The target was an antibiotic biosynthesis protein from an unclassified Streptomyces.

Target sequence: MRTDGVTADRLGLRLCDDLSFDAWHSVGHRIIDVSESSAWWIGDWIIFGQQCYRTRYRDAIAGTQLDYQTLRNYAWVARKFDIARRRAELTFQHHMEVAALPPVEQDHWLDFAIKFGWSRNELRKQIKAAGESPEGTESQPDPEAYQLRLVLSQDRIRRWRAAARRQNLDLADWIANAVDKAAS

Starting minibinder sequence: MDEFEREIERIARQADQSDPTFRRILRGYRNIMKELRGASDSERQEVLDMFKKWVRNWREEKRREAEEQ

The two are predicted to dock like this:
């Protein structure tokens, strides 16, 4: 991206000291729009690569700075929403909040979020309030999918990636399988 | 309970409320209409119209599912 008084590279954004407020504001909006769209683009890119290239897409994934679980989540959300069903008025994160729901429920909550100007957090609160039932104090035996983030040492990551490669599994799949065995 | 809330309940009584998706959507409309108890009749009518439209689409979709089985 290049605008007068603005230069960007992989490591940063440089803004001249006399940049106008309007130019600063415009650049910020363009950066945010690209950032929000990129999750959709990554998801669509992963889906296409999985369908068309099978093993070669692994090399492309290895070259990204996003972790494997993030890429899988982007693809999963993108599969839930044909492009025609995606709301330009809302962020990718709004769509992520409803992605596990049936399509008619997805459309309902997204339409509400547009009508009432809800942030993703307000959308989440409203969905939770609608799902909370006075029916019981029973624990949820099998919640929907959770997203788990691990902070791992470099040494541990190297060992786990090597183990996953030996079993011909992606790291996330290898971790899930190992934990499933331990839970049995 | 105002007339808009009563109309939501009237429409809900005419539908099969055993479906968990329908119950969650209905509760969402109940919650929003409660939050709108001081809003204009125009705003509340818009939400009621959204509910009526949603119920029509829901019934149509359930009809299609039954025909496919």
């Amino acid at each position: 991206m290049r605008t007068d008084g603005v230069t960007a590279d992989r490591l940063g954004l440089r803004l001249c000291d006399d940049l106008s407020f309007d130019a600063w504001h415009s650049v910020g909006h363009r950066i945010i729009d690209v950032s929000e769209s990129s999750a959709w683009w990554i998801g669509d890119w992963i889906i296409f690569g999985q369908q068309c290239y099978r093993t070669r897409y692994r090399d492309a994934i290895a070259g990204t700075q996003l972790d494997y679980q993030t890429l899988r989540n982007y693809a999963w959300v993108a599969r839930k929403f044909d492009i025609a069903r995606r709301r330009a008025e809302l962020t990718f994160q709004h769509h992520m909040e409803v992605a596990a729901l049936p399509p008619v429920e997805q459309d309902h909550w997204l339409d509400f979020a547009i009508k009432f100007g809800w942030s993703r957090n307000e959308l989440r609160k409203q969905i939770k309030a609608a799902g909370e039932s006075p029916e019981g104090t029973e624990s949820q035996p099998d919640p929907e999918a959770y997203q788990l983030r691990l902070v791992l040492s470099q040494d541990r990551i190297r060992r786990w990636r090597a183990a996953a490669r030996r079993q011909n599994l992606d790291l996330a799949d290898w971790i899930a399988n190992a934990v499933d065995k331990a839970a049995s | 309970m105002d007339e808009f809330e009563r109309e939501i309940e009237r429409i809900a009584r005419q539908a099969d409320q055993s479906d968990p998706t329908f119950r969650r959507i209905l509760r969402g409309y109940r919650n929003i209409m409660k939050e709108l108890r001081g809003a204009s009749d125009s705003e509340r009518q818009e939400v009621l119209d959204m509910f009526k439209k949603w119920v029509r689409n829901w019934r149509e979709e359930k009809r299609r599912e039954a025909e496919e089985q």

All structures and binding outcomes described here were computed, and none was measured experimentally.

Round 1 applied N57E to helix 3 of the binder, where N57 made no stable contact with the target. Introducing the edit increased predicted affinity, and the variant became the parent sequence for further edits. E57 had no stable contact either. Elsewhere, binder R24 and V47 settled against target E105 and F116, respectively, so the benefit may have been indirect.

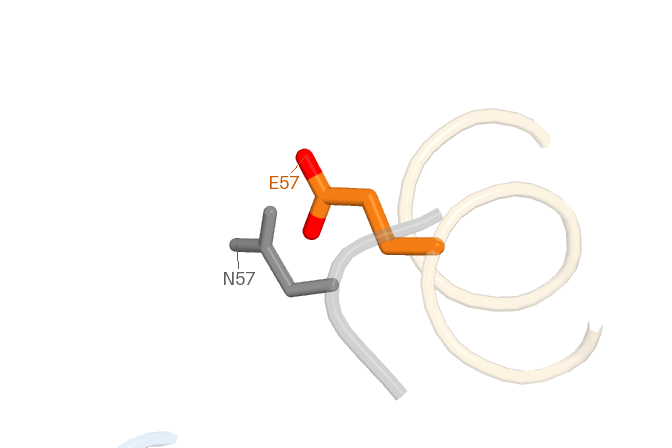
N57E, with the old side chain gray and the new one orange; target residues, blue in close-ups, are too distant to appear here. Throughout, dashed lines are the polar contacts of just the one model drawn; a bond that most other predictions lack is treated as absent in the text.

Round 2 tested R24S in helix 2, where the arginine lay against target E105 and formed a salt bridge with it. The binder bearing R24S was predicted to bind far worse than the parent sequence. S24 hydrogen-bonded to E105, but was probably too small and polar to replace the nonpolar contact of the arginine stem.

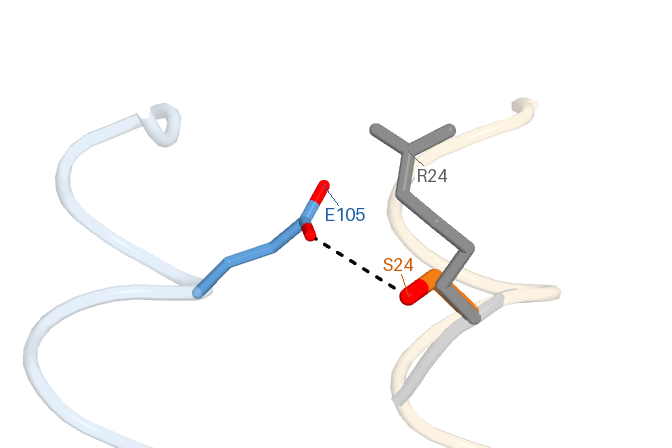
R24S beside target E105, with the old binder overlaid on the new pose.

In round 3, R27L replaced a helix 2 arginine that rested on target A130 and hydrogen-bonded to its backbone. The binding prediction was a large loss. The binder could not be placed reliably on the target, possibly because a leucine side chain cannot donate that hydrogen bond.

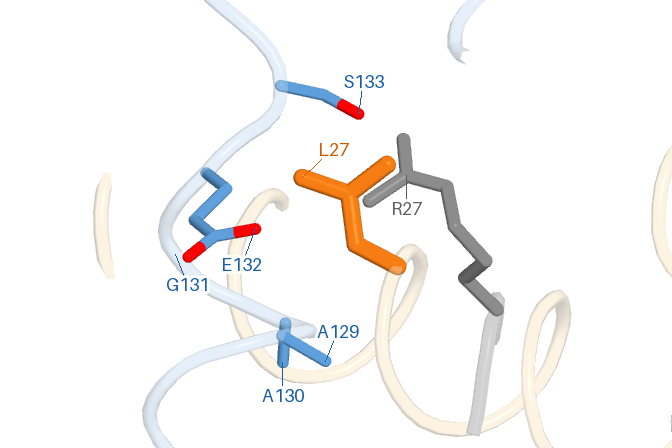
R27L with target residues A129 through S133.

Round 4 combined I25H, Y29F and I32F in helix 2. Binder I25 had contacted target E105 and H108, Y29 target H108 and F112, and I32 target F112 and F116. Introducing these edits greatly decreased predicted affinity. No dependable complex emerged. Reshaping this face may have spoiled its fit, but the individual effects could not be separated.

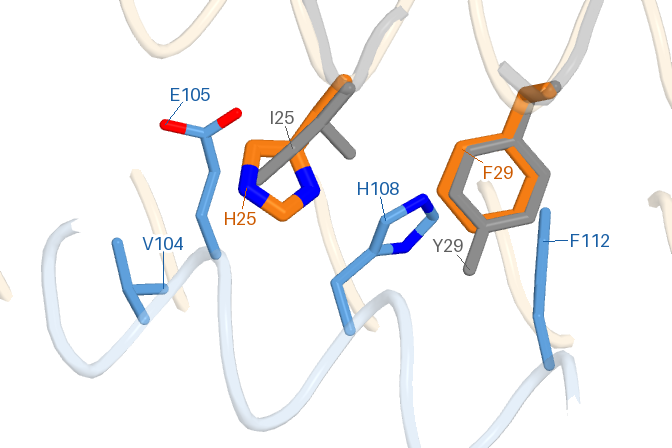
I25H and Y29F overlaid on the parent pose, with target V104, E105, H108 and F112.

Round 5 made L36A in helix 2, where the leucine only grazed target F116. The variant was predicted to stick far less well than the parent sequence. Its placement was uncertain, and so marginal a contact suggests that the leucine served another role, perhaps supporting the binder's fold.

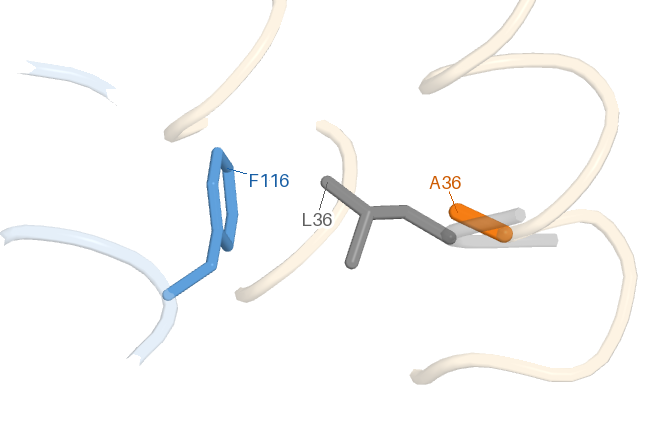
L36A beside target F116.

Round 6 replaced the same leucine, at the edge of target F116, with L36N. The computed result was a large loss of binding. N36 made no persistent target contact. Both replacements were consistent with a need for hydrophobic bulk here.

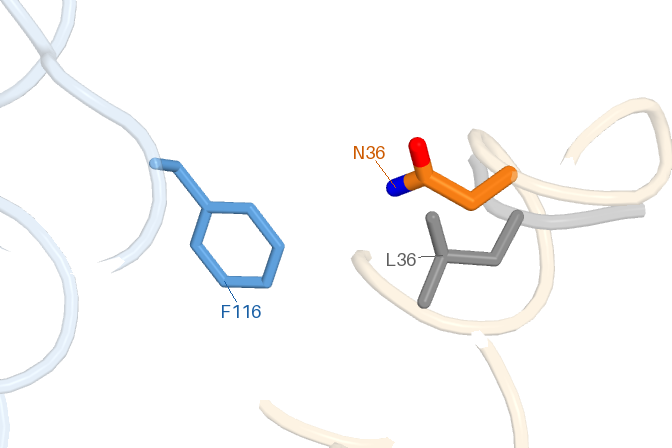
L36N beside target F116.

Round 7 tested Y29F alone, removing the hydroxyl from a side chain that lay against target H108 and F112. The edit sharply decreased predicted affinity. F29 kept the F112 contact but lost H108, suggesting that the hydroxyl helped engage the histidine.

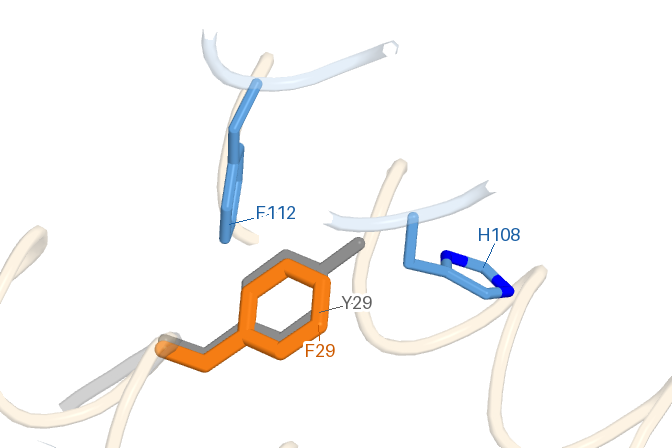
Y29F with target H108 and F112.

In round 8, I25M replaced the isoleucine resting on target E105 and H108. This binder was expected to bind far worse than the parent sequence. M25 kept both contacts and reached target W109, while binder Y29 switched from packing against target H108 to hydrogen-bonding with it. These contacts did not readily explain the loss.

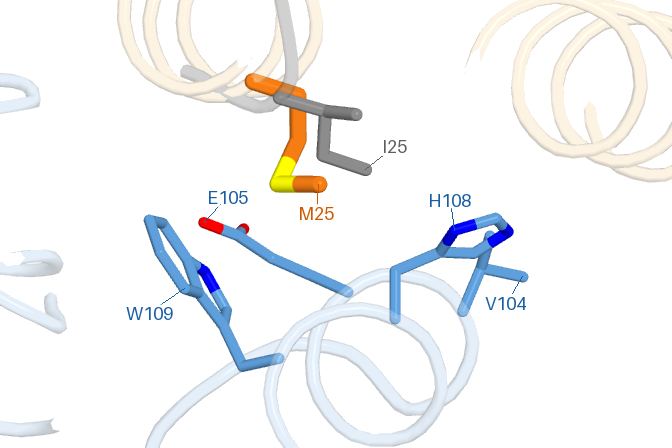
I25M with target V104, E105, H108 and W109.

Round 9 combined R27H, E35I and E46Q. Binder R27 had engaged target A130, E35 in helix 2 had hydrogen-bonded to target Q126 near the like-charged target E122, and E46 in helix 3 had formed a salt bridge with target K115. The binding prediction was a large loss. No reliable pose was found. Removing these polar links was a plausible cause, although no single edit could be blamed.

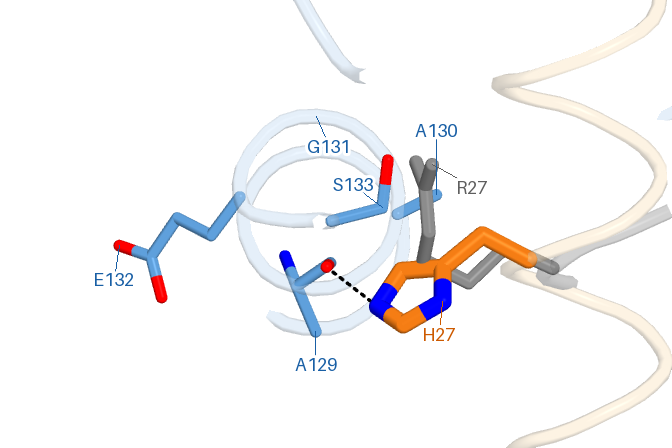
R27H with target residues A129 through S133.

Round 10 tested E46R, reversing the charge of the binder residue paired with target K115. Introducing it greatly decreased predicted affinity. R46 sat close to the lysine, so repulsion probably replaced the attraction of the salt bridge.

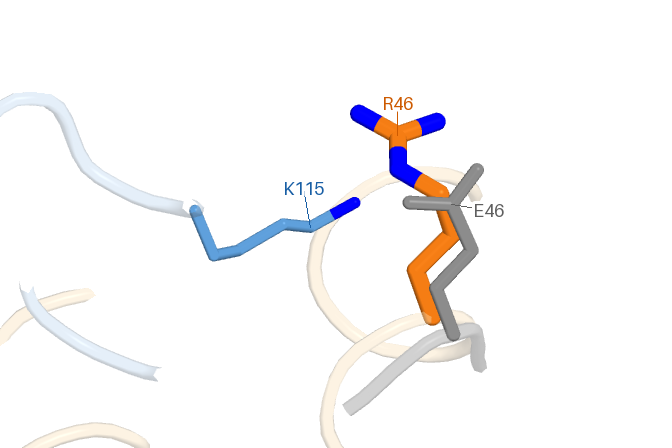
E46R beside target K115.

Round 11 combined I25M, R27Q and E35A, at positions that had touched target E105 and H108, target A130, and target Q126, respectively. The variant was predicted to bind worse than the parent sequence. M25 again reached target W109, Q27 touched A130 without the backbone hydrogen bond, and A35 had no stable partner. The missing hydrogen bonds may have contributed.

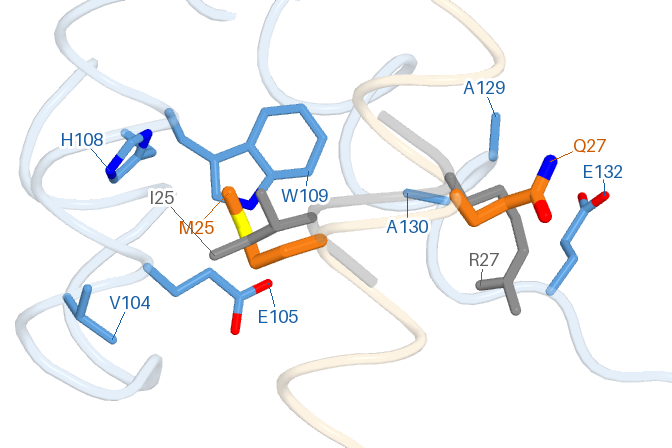
I25M and R27Q with target V104, E105, H108, W109, A129, A130 and E132.

In round 12, R24V replaced the arginine salt-bridged to target E105. Predicted binding was essentially unchanged, and the parent sequence was kept. V24 still lay against E105, and binder T21 gained contact with target V104 and a hydrogen bond to E105. Set beside R24S, this suggested that nonpolar contact at position 24 mattered more than charge.

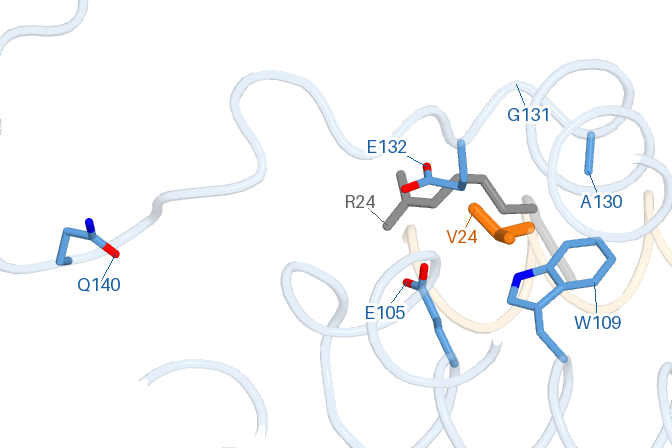
R24V with target E105, W109, A130, G131, E132 and Q140.

Round 13 applied I25W to the isoleucine contacting target E105 and H108. The edit greatly decreased modelled affinity. The binder had no well-defined placement, perhaps because the rigid indole was too large to fit against the target helix.

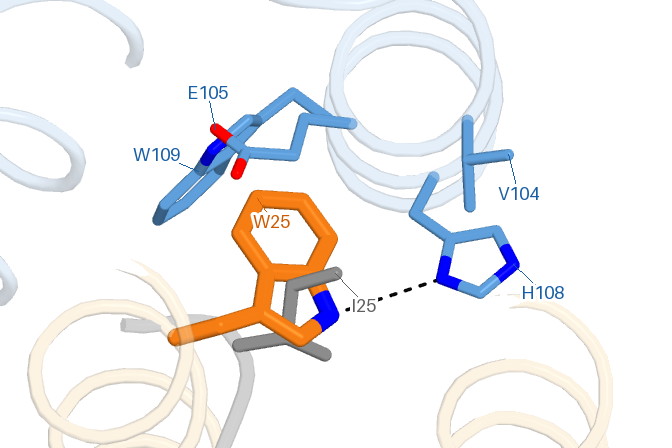
I25W with target V104, E105, H108 and W109.

Round 14 made W54F in helix 3, where the tryptophan only brushed target V104. The binder bearing W54F was predicted to bind better than the parent sequence and replaced it. F54 touched V104 just as lightly, so the contacts left the gain unexplained.

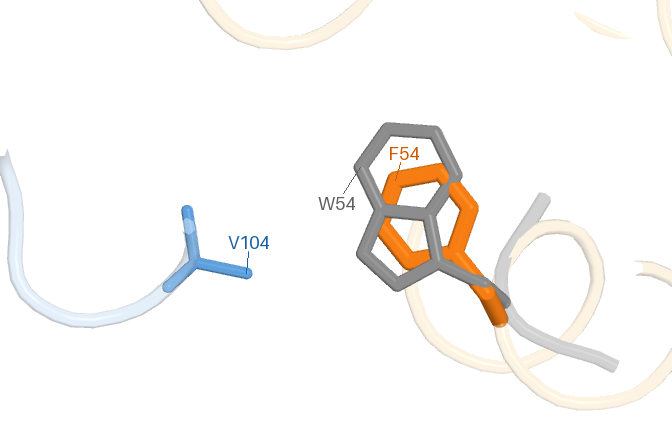
W54F beside target V104.

Round 15 combined T21S, I25M and E35R in helix 2. Binder T21 had skimmed target P102, V104 and E105, I25 had rested on target V104, E105 and H108, and E35 had hydrogen-bonded to target Q126 near E122. The binding prediction was a gain, and all three edits were carried forward. S21 lay against target P102, M25 spanned target E105, H108, W109 and F112, and R35 met target N168. Broader packing and relief of repulsion from E122 may have helped. No edit could be credited alone, and the contrast with round 8 suggested that methionine's effect depended on its surroundings.

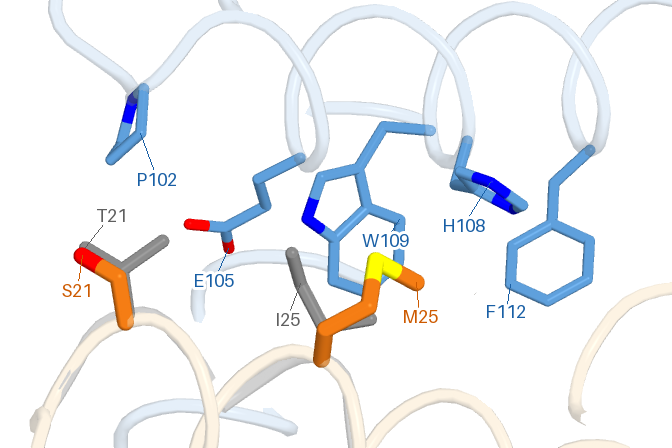
I25M and T21S with target P102, E105, H108, W109 and F112, with the old binder overlaid on the new pose.

Round 16 tested E43F in helix 3, where the glutamate made only glancing contact with target R166. Introducing it left predicted affinity about the same, and it was not retained. F43 lay against target K115 and F116, but the added contact brought no evident benefit.

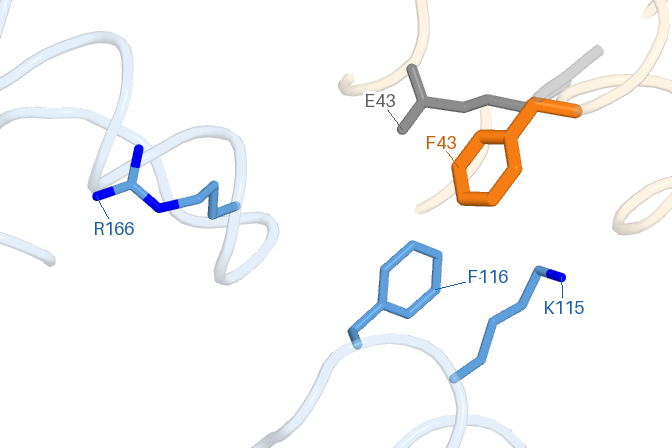
E43F with target K115, F116 and R166.

Round 17 combined V47A, M50V and E57L in helix 3. Binder V47 had lightly touched target K115 and F116, and M50 had covered target D111, F112 and K115. Binder E57 by now contacted target V104 and hydrogen-bonded to target H108. The variant was predicted to stick far less well than the parent sequence. It could not be positioned with confidence. Shorter hydrophobic side chains and the lost hydrogen bond could each have contributed.

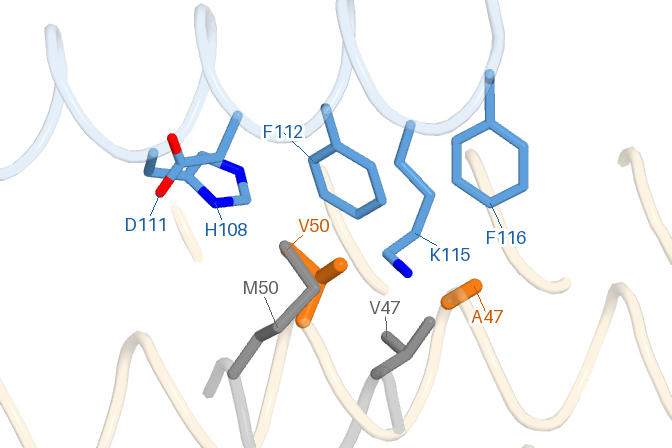
M50V and V47A with target H108, D111, F112, K115 and F116.

In round 18, W58S replaced a helix 3 tryptophan lying on target P102 and V104. The prediction was no appreciable change in binding, and the parent sequence was kept. S58 scarcely reached V104, while binder S21 and R24 gained contacts with target E105 that may have compensated.

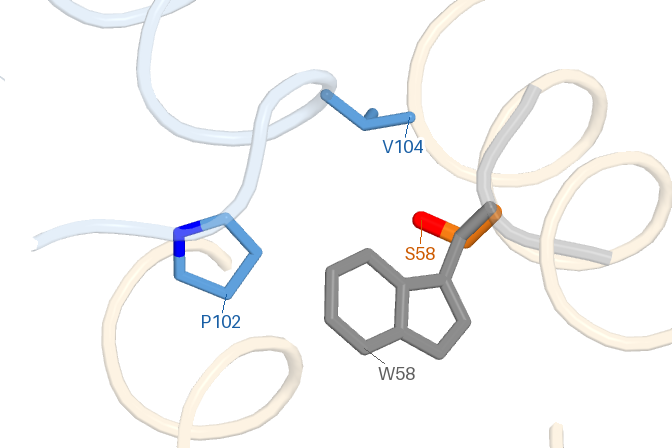
W58S with target P102 and V104.

The best design came from round 15 and carried T21S, I25M, E35R, W54F and N57E. It had a confidently modelled interface and was predicted to bind far better than the starting minibinder.

Final sequence: MDEFEREIERIARQADQSDPSFRRMLRGYRNIMKRLRGASDSERQEVLDMFKKFVREWREEKRREAEEQ

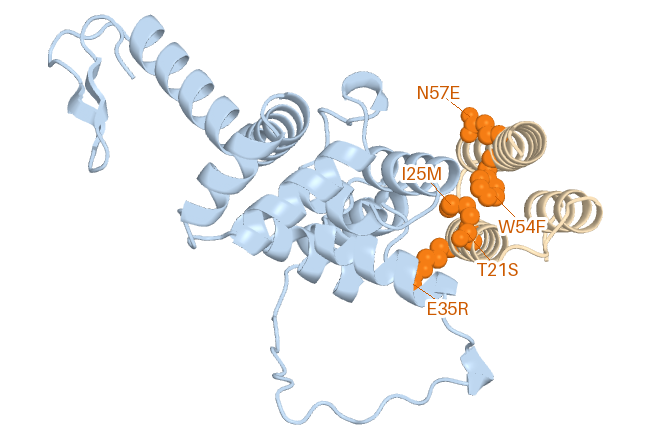
The final complex, with the target pale blue, the binder pale orange and side chains that differ from the start as orange spheres.

Overall, the predictions favored a binder whose helices 2 and 3 covered target V104, H108, F112 and F116 with nonpolar surface, flanked by matched polar groups. On binder helix 2, they favored arginine at 27 for the target A130 backbone, tyrosine at 29 for target H108 and F112, and leucine at 36. Position 24 accepted arginine or valine. Methionine at 25 was favored only in a design that also carried S21, R35 and F54. On helix 3, the preferences were glutamate at 46 opposite target K115, phenylalanine at 54 and glutamate at 57. Binder I32 and M50 supplied hydrophobic contact around target F112, although neither was edited alone, while positions 43 and 58 tolerated the replacements tried. The predictions disfavored serine at 24, tryptophan at 25, leucine at 27, removal of the hydroxyl at 29, small or polar residues at 36, and a positive charge facing target K115.